# Nanobody substitutions against a hydrogenase subunit D domain protein

A phenylalanine projects from a helix of the target, with lysines nearby on either side, offering a binder both an aromatic surface and charged partners. The target is an F420-non-reducing hydrogenase iron-sulfur subunit D domain-containing protein, and the binder is a 119-residue nanobody.

Target: MSFEPKLMGFLCNWCSYAGADLAGVSRYQYPPEIRIVKVMCSARVDPDIVLEMFIQGADGVFVGGCHIGDCHYIKGNYYAQQRMKVVKKLLAKCGLELERLRLEWVSASEGERFAKLMTEFTAQVSELGPSPVSGEQPDIKKLKLLFAAKNVVEDVRVRSLLGKYVEFYEKGNVFGRKMSEEELDGLLDSAMDDEFARVNILLAASNKPVSVKELATTLNLPAKRVLQHIVTLKDRDLMKVSRIEGATPFYQSAQSVRIGGE

Starting nanobody: QLQLQESGPGLVKPSETLSLTCTVSGGSISSSGYAWGWIRQPPGKGLEWIGHILSGDYTDYEPSLENRVTISVDTSKNQFSLKLSSVTAADTAVYYCARSKGIFEVDHRGQGTLVTVSS

This is the structural model for those sequences.
């Protein structure tokens, strides 16, 4: 039985309204596997929603925006690019292929190009095969990492950093060049790396107590950085000292149990 | 907003199955990124995590309880449930249902229901 990818498309209203009508009237073929969700603007496609589709077992996600000239939201395209770049980095951290997410600019008048892009994307995802988290036997670790990724994109620090790209683009660095785009990229990467290091520590320490040395080896991180993460996790009540053997503490993941519905 | 309410028998005989249901209101149990689970507090002791179920029916259970615990979901009723088999007096506790964000952090919990295991 050949693999049929489960694909989701988030299409700008202008692209979806006119492009879908044009494709239907013009009889351009594109794969029927793609489920289309209409959005008012590609800048409104939140990373959370894209991650949700992969959690639900999508094999690929396509985000379609209009060309700058067809949409007066020049900054909307920049926002969409930054947001999808974050999602691709998170997919990589979760062990999913980056090619499963595609962002393209397609205007209402480009029905033939739309059909070609859909065909190309479908072929690309078909070659990759099923998502590791889809089907009857999903990779549970990767699924847990996707849940963590969804939490990361909702984090106030990450959202604040994403908001600074908006300010940078709109202001043209008029605030005395306090932070370049490269510096902002680095801060965002560091925040995501830190959160995922902590998630991986929690996963590694879920089945049995582990030492800092074991975690440093498993995660390929300096012991000092692992210890810093453990302190953070203990402050969040997500990790505890399970036992001490000689001078070596062993840590185990805890589920937080004391936070009520606030 | 989101509320969780436990229901079920408050008295269970030894060796039988403890069965509880959590009804979710003000939110959907089908929402992704959350785990739905159970916590208990035996008399005079701290809270103990029992287990949870993730989107797509994937369960994680406390290892010491794994062979006796089943957590399941009924999306049509917006409910999830706990079954704990072969109970003893040690299973007497206040049981809470809970939602976890990011699979490790409880962000909502029910009021709790006392279940006593006694002849």
């Amino acid at each position: 039985m050949s693999f049929e990818p489960k694909l989701m498309g988030f299409l700008c209203n202008w692209c979806s309204y006119a492009g879908a009508d044009l494709a239907g009237v013009s009889r351009y073929q594109y794969p029927p596997e793609i489920r289309i969700v209409k959005v008012m603007c590609s800048a409104r496609v939140d990373p959370d929603i894209v991650l949700e589709m992969f959690i639900q077992g999508a094999d690929g996600v396509f985000v379609g925006g209009c060309h700058i000239g067809d949409c007066h939201y020049i900054k909307g395209n920049y926002y969409a690019q930054q947001r999808m770049k974050v999602v691709k980095k998170l997919l990589a951290k979760c062990g999913l292929e980056l090619e499963r997410l595609r962002l393209e600019w397609v205007s209402a008048s480009e029905g033939e190009r739309f059909a070609k892009l859909m065909t190309e994307f479908t072929a690309q995802v078909s070659e990759l095969g099923p998502s590791p988290v889809s089907g009857e036997q999903p990779d549970i670790k990767k699924l847990k990492l996707l849940f963590a990724a969804k939490n990361v994109v909702e984090d106030v620090r990450v959202r604040s950093l994403l908001g600074k790209y908006v300010e940078f683009y709109e202001k043209g660095n008029v605030f005395g060049r306090k932070m370049s785009e490269e510096e902002l990229d680095g801060l965002l990467d560091s925040a995501m790396d830190d959160e995922f290091a902590r998630v991986n520590i929690l996963l590694a320490a879920s089945n049995k107590p582990v030492s800092v040395k074991e975690l440093a080896t498993t995660l390929n991180l300096p012991a000092k950085r692992v210890l810093q993460h453990i302190v953070t996790l203990k402050d969040r009540d997500l990790m505890k000292v399970s036992r001490i053997e000689g001078a070596t503490p062993f840590y185990q993941s805890a589920q937080s149990v004391r936070i009520g519905g606030e | 907003q989101l509320q969780l309410q436990e229901s079920g028998p408050g008295l269970v005989k030894p060796s039988e199955t403890l069965s509880l249901t959590c009804t979710v209101s003000g939110g959907s149990i089908s929402s992704s990124g959350y785990a739905w689970g159970w916590i208990r507090q035996p008399p005079g002791k701290g809270l103990e995590w029992i287990g949870h179920i993730l989107s797509g029916d994937y369960t994680d259970y406390e290892p010491s309880l794994e062979n006796r615990v089943t957590i399941s979901v009924d999306t049509s009723k917006n409910q999830f449930s706990l079954k704990l088999s072969s109970v003893t007096a040690a299973d007497t506790a206040v049981y809470y249902c809970a939602r976890s964000k990011g699979i490790f952090e409880v962000d909502h919990r029910g009021q709790g229901t006392l279940v006593t295991v006694s002849s």

All structures and binding effects here are computed, not measured, and may be mistaken. Numbering runs sequentially along each chain rather than following an antibody scheme. Each mutant is compared with the baseline, the best design so far, beginning with the starting nanobody.

## Y58W

Given Y58W, the mutant is expected to bind less well than the baseline. In CDR2, Y58 rests against target P138, I140 and L143. With tryptophan there, no reliable binding pose emerges. The patch is hydrophobic, but may not accommodate the wider ring.

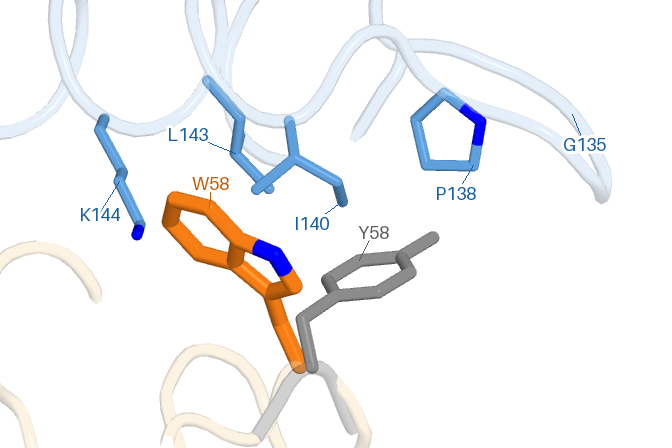
Y58W overlaid on the baseline pose, with the old side chain gray, the new one orange and target residues, including P138, I140 and L143, blue. Only one of the repeated predictions is pictured each time, with dashes for its possible hydrogen bonds; a bond that most other predictions lack is treated as absent in the text.

## S32F

By the model's reckoning, S32F makes a weaker binder than the baseline. S32, in CDR1, hydrogen-bonds to target E52 and Q56 and touches I55, while its backbone bonds to K150. The mutant cannot be placed with confidence. Phenylalanine removes the hydroxyl and adds bulk, and either could be costly in this polar spot.

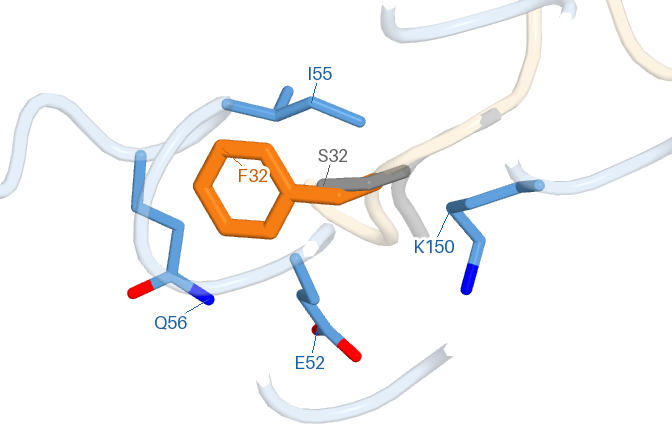
S32F beside target E52, I55, Q56 and K150.

## G33Y+F104Q

G33Y+F104Q lowers predicted affinity. G33 in CDR1 only grazes target F147 and K150, whereas F104 in CDR3 lies against target L202 and L203 and pairs backbone to backbone with S256. The mutant's pose is uncertain. Tyrosine may crowd the interface, and glutamine may suit the leucines poorly, but their effects cannot be separated.

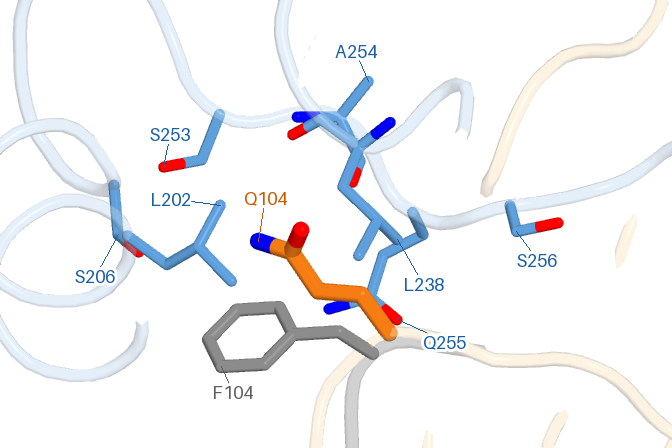
F104Q overlaid on the baseline pose, near target L202, L238 and S256.

## G33D+I103Q

For G33D+I103Q, the binding prediction is unfavorable. I103, in CDR3, contacts target K144 and F147, and its backbone hydrogen-bonds to Q255. Both substitutions bring polar groups toward the F147 ring, a plausible penalty, though there is no dependable pose to show whether either is responsible.

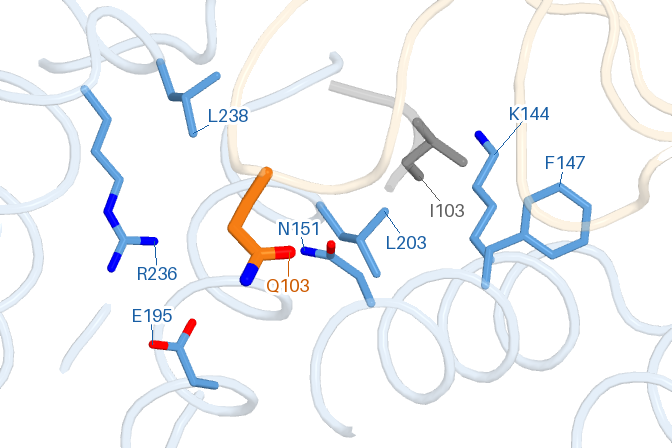
I103Q overlaid on the baseline pose, near target K144, F147 and N151.

## S32E

With S32E, binding is expected to fall short of the baseline. Glutamate would put a negative charge beside target E52, where serine makes a hydrogen bond. No convincing complex results. Since phenylalanine also fares worse here, limited room may be the common cause.

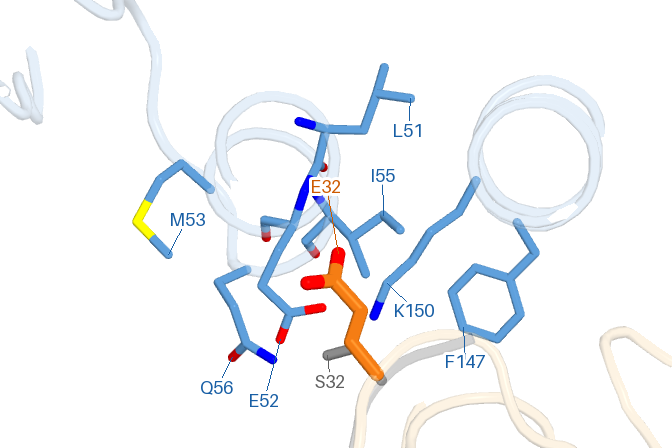
S32E overlaid on the baseline pose, near target E52, Q56 and K150.

## S55R

The model rates S55R a far stronger binder than the baseline. Serine at this CDR2 position scarcely reaches target L143 and F147. Arginine stretches along target I55, Q56 and L143 and hydrogen-bonds to the backbones of I55, V133 and G135. Its length appears to fill space that serine leaves empty. This mutant becomes the baseline.

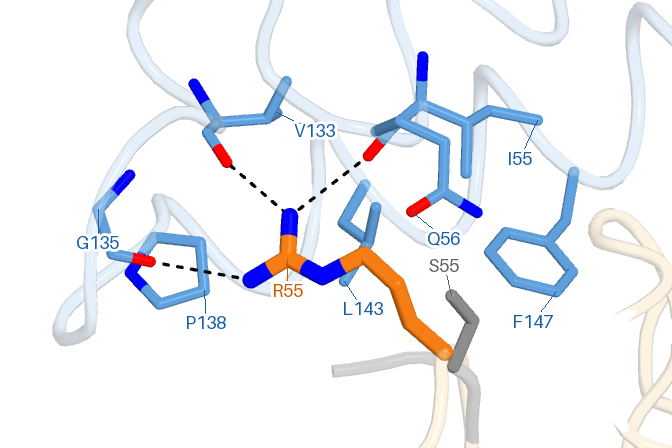
S55R among target I55, Q56, V133, G135 and L143.

## Y34V+R55S

Together, Y34V+R55S reduce computed affinity. In CDR1, Y34 brushes target F147 and E154, and valine keeps only the light touch on F147. Serine at binder position 55 gives up arginine's hydrogen bonds and just skims target I55 and F147. Judging by S55R, that reversal could explain the decline, leaving the effect of Y34V unknown.

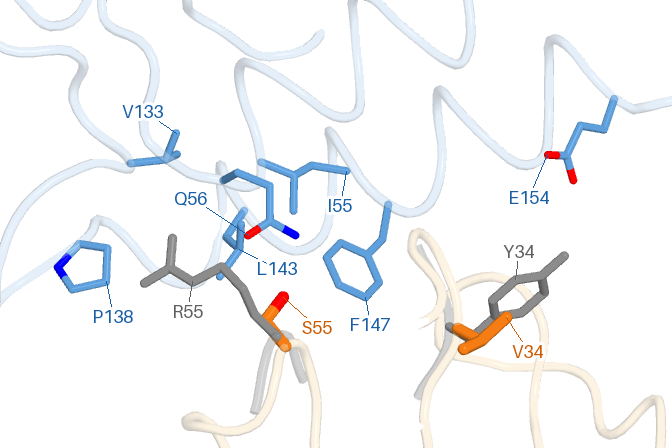
Y34V+R55S with target I55, V133, L143, F147 and E154.

## K101T

The predicted effect of K101T on binding is unfavorable. In CDR3, K101 leans on target N151, whereas threonine hydrogen-bonds to target E154.

Other contacts shift too. The backbone of binder G33 gains a bond to target E52, and binder P63 and I103 meet target N207 and A148, respectively. Meanwhile, binder R55, I103 and V106 lose their respective packing against target I55, K144 and S256. The new contacts apparently do not repay those losses.

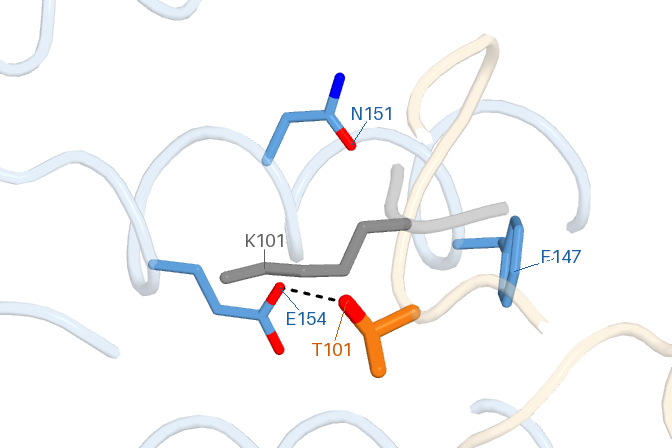
K101T beside target F147, N151 and E154.

## R55G

Given R55G, binding is expected to fall far below the baseline. Glycine has no side chain to replace arginine's packing or its bonds to the target backbone, and the mutant has no trustworthy pose. Added flexibility in CDR2 may compound the loss.

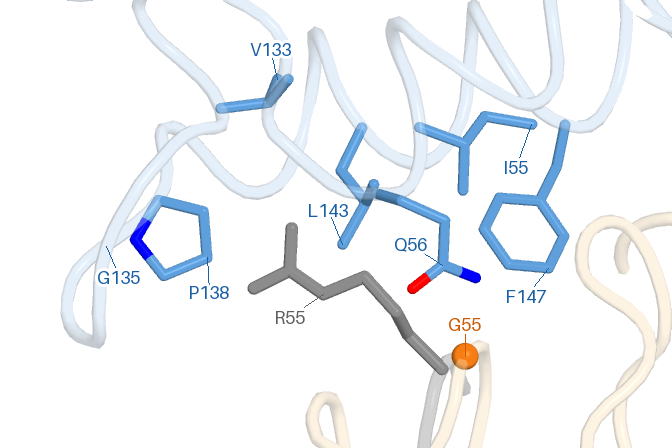
R55G overlaid on the baseline pose, near target I55, V133, G135 and L143.

## F104I

As modelled, F104I is a weaker binder than the baseline. Isoleucine still touches target L202, but loses L203 and the backbone hydrogen bond with S256. Binder V106 also loses contact with target S256. Hydrophobicity alone seems insufficient: a flat ring probably covers this patch better than a short, branched chain.

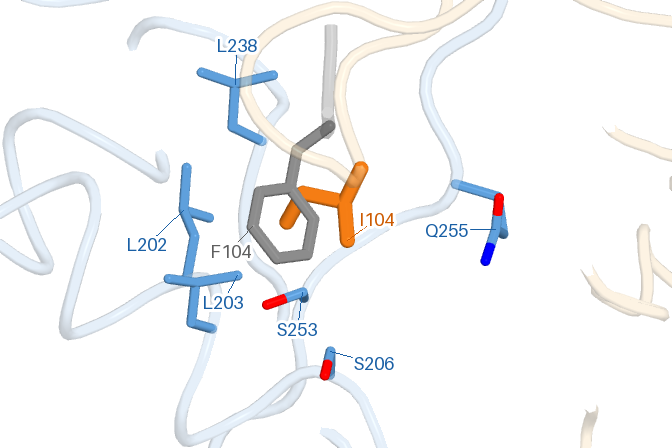
F104I beside target L202, L203 and L238.

## R55M

R55M leaves predicted affinity about unchanged. Methionine gives up arginine's hydrogen bonds but nestles against target I55, Q56 and F147. Binder S32, Y58 and F104 also gain contacts with target I55, L143 and Q255, respectively. This suggests that a long, flexible chain matters more here than positive charge. The baseline keeps R55.

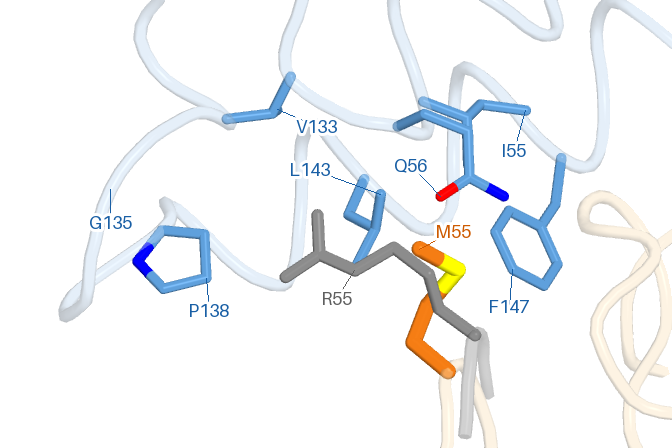
R55M among target I55, Q56, L143 and F147.

## R55W

For R55W, the binding prediction is strongly unfavorable, and the mutant's placement is unresolved. Tryptophan's rigid rings may be unable to follow the path past target I55 and Q56 that arginine and methionine take. Filling this space seems to depend on shape as well as size.

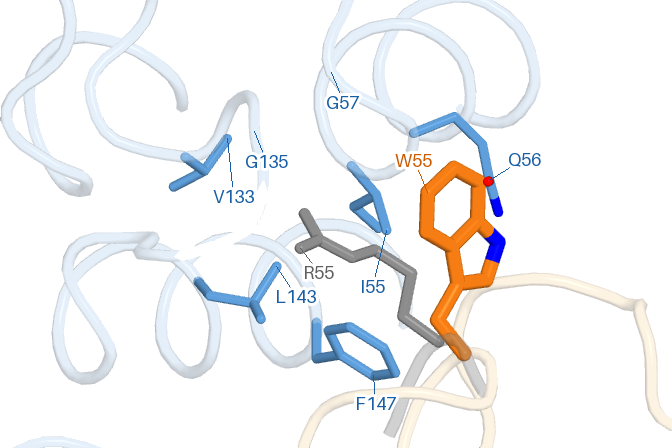
R55W overlaid on the baseline pose, near target I55, Q56, V133 and L143.

## E105Y+D107S

Given E105Y+D107S, the mutant is expected to surpass the baseline in binding. In CDR3, E105 contacts target L238. Tyrosine keeps that contact, adds S256 and G261, and hydrogen-bonds to the G261 backbone. Binder D107 has no consistent partner, while S107 pairs its backbone with that of target G260.

Elsewhere, binder K101 gains a salt bridge with target E154, and binder I39 loses contact with target V257. Closer pairing with the target's C-terminal stretch may explain the gain, though neither substitution can be credited alone. Both join S55R in the baseline.

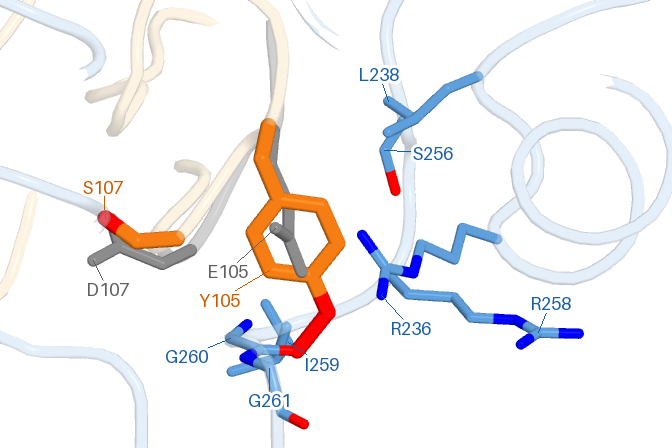
E105Y+D107S with target L238, S256, G260 and G261.

## G102F

By the model's reckoning, G102F binds more weakly than the baseline. G102, in CDR3, lightly touches target F147, A148 and N151, while phenylalanine settles against N151. These contacts do not explain the decline. Perhaps the loop needs glycine's backbone freedom.

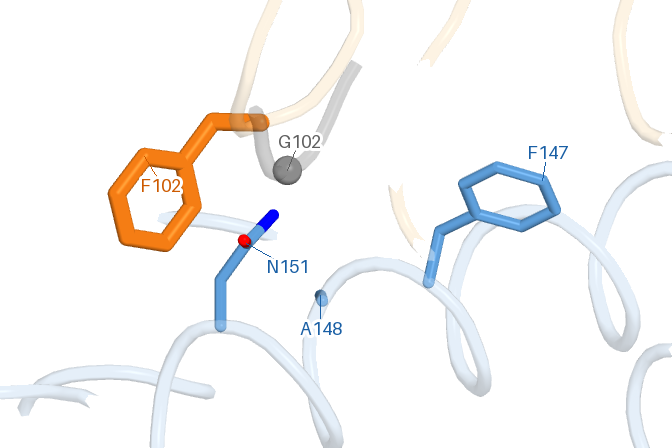
G102F beside target F147, A148 and N151.

## D60E

D60E raises predicted affinity. Both acids at this CDR2 position form a salt bridge with target K144, so the contacts alone do not account for the gain. Glutamate's extra methylene may let the charges meet with less strain. The substitution is kept.

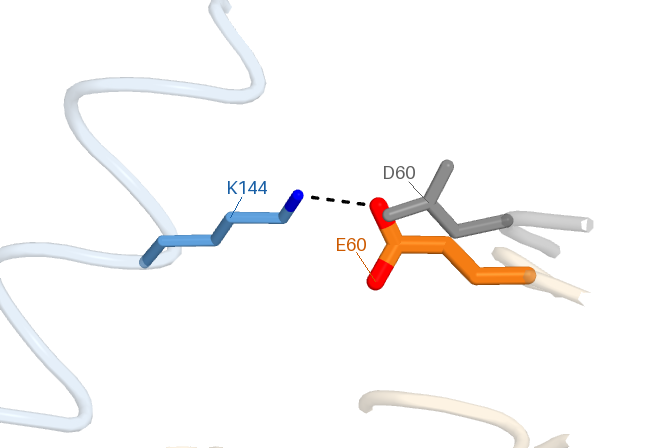
D60E facing target K144.

## S55R+D60E+E105Y+D107S

The best design overall carries these four substitutions. It is predicted to bind far better than the starting nanobody, and its interface is modelled with confidence.

Final nanobody: QLQLQESGPGLVKPSETLSLTCTVSGGSISSSGYAWGWIRQPPGKGLEWIGHILRGDYTEYEPSLENRVTISVDTSKNQFSLKLSSVTAADTAVYYCARSKGIFYVSHRGQGTLVTVSS

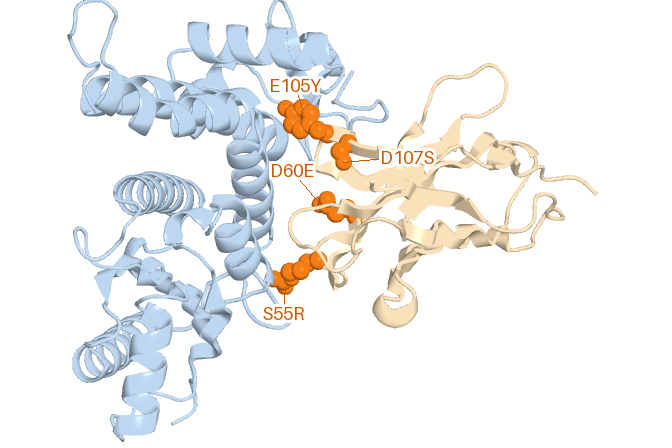
The final complex, with the target pale blue, the binder pale orange and side chains that differ from the start as orange spheres.

## What this target wants from a binder

The predictions favor a hydrophobic center, with binder L54 and I103 against target K144 and F147, and an acid at binder position 60 to pair with K144, preferably glutamate. Binder position 55 calls for a long, flexible side chain: arginine reaches the target backbone, and methionine does about as well.

In CDR3, they favor phenylalanine at 104 against target L202, L203 and L238, lysine over threonine at 101, and Y105 together with S107. In the final model, Y105 hydrogen-bonds to target R236, and binder V106 supplies the backbone pairing with target G260.

The same predictions argue against serine, glycine or tryptophan at binder position 55, tryptophan at 58, isoleucine at 104, and enlarging S32 or G102. Replacing G33 or putting glutamine at 103 or 104 also looks risky, though that evidence comes only from paired substitutions.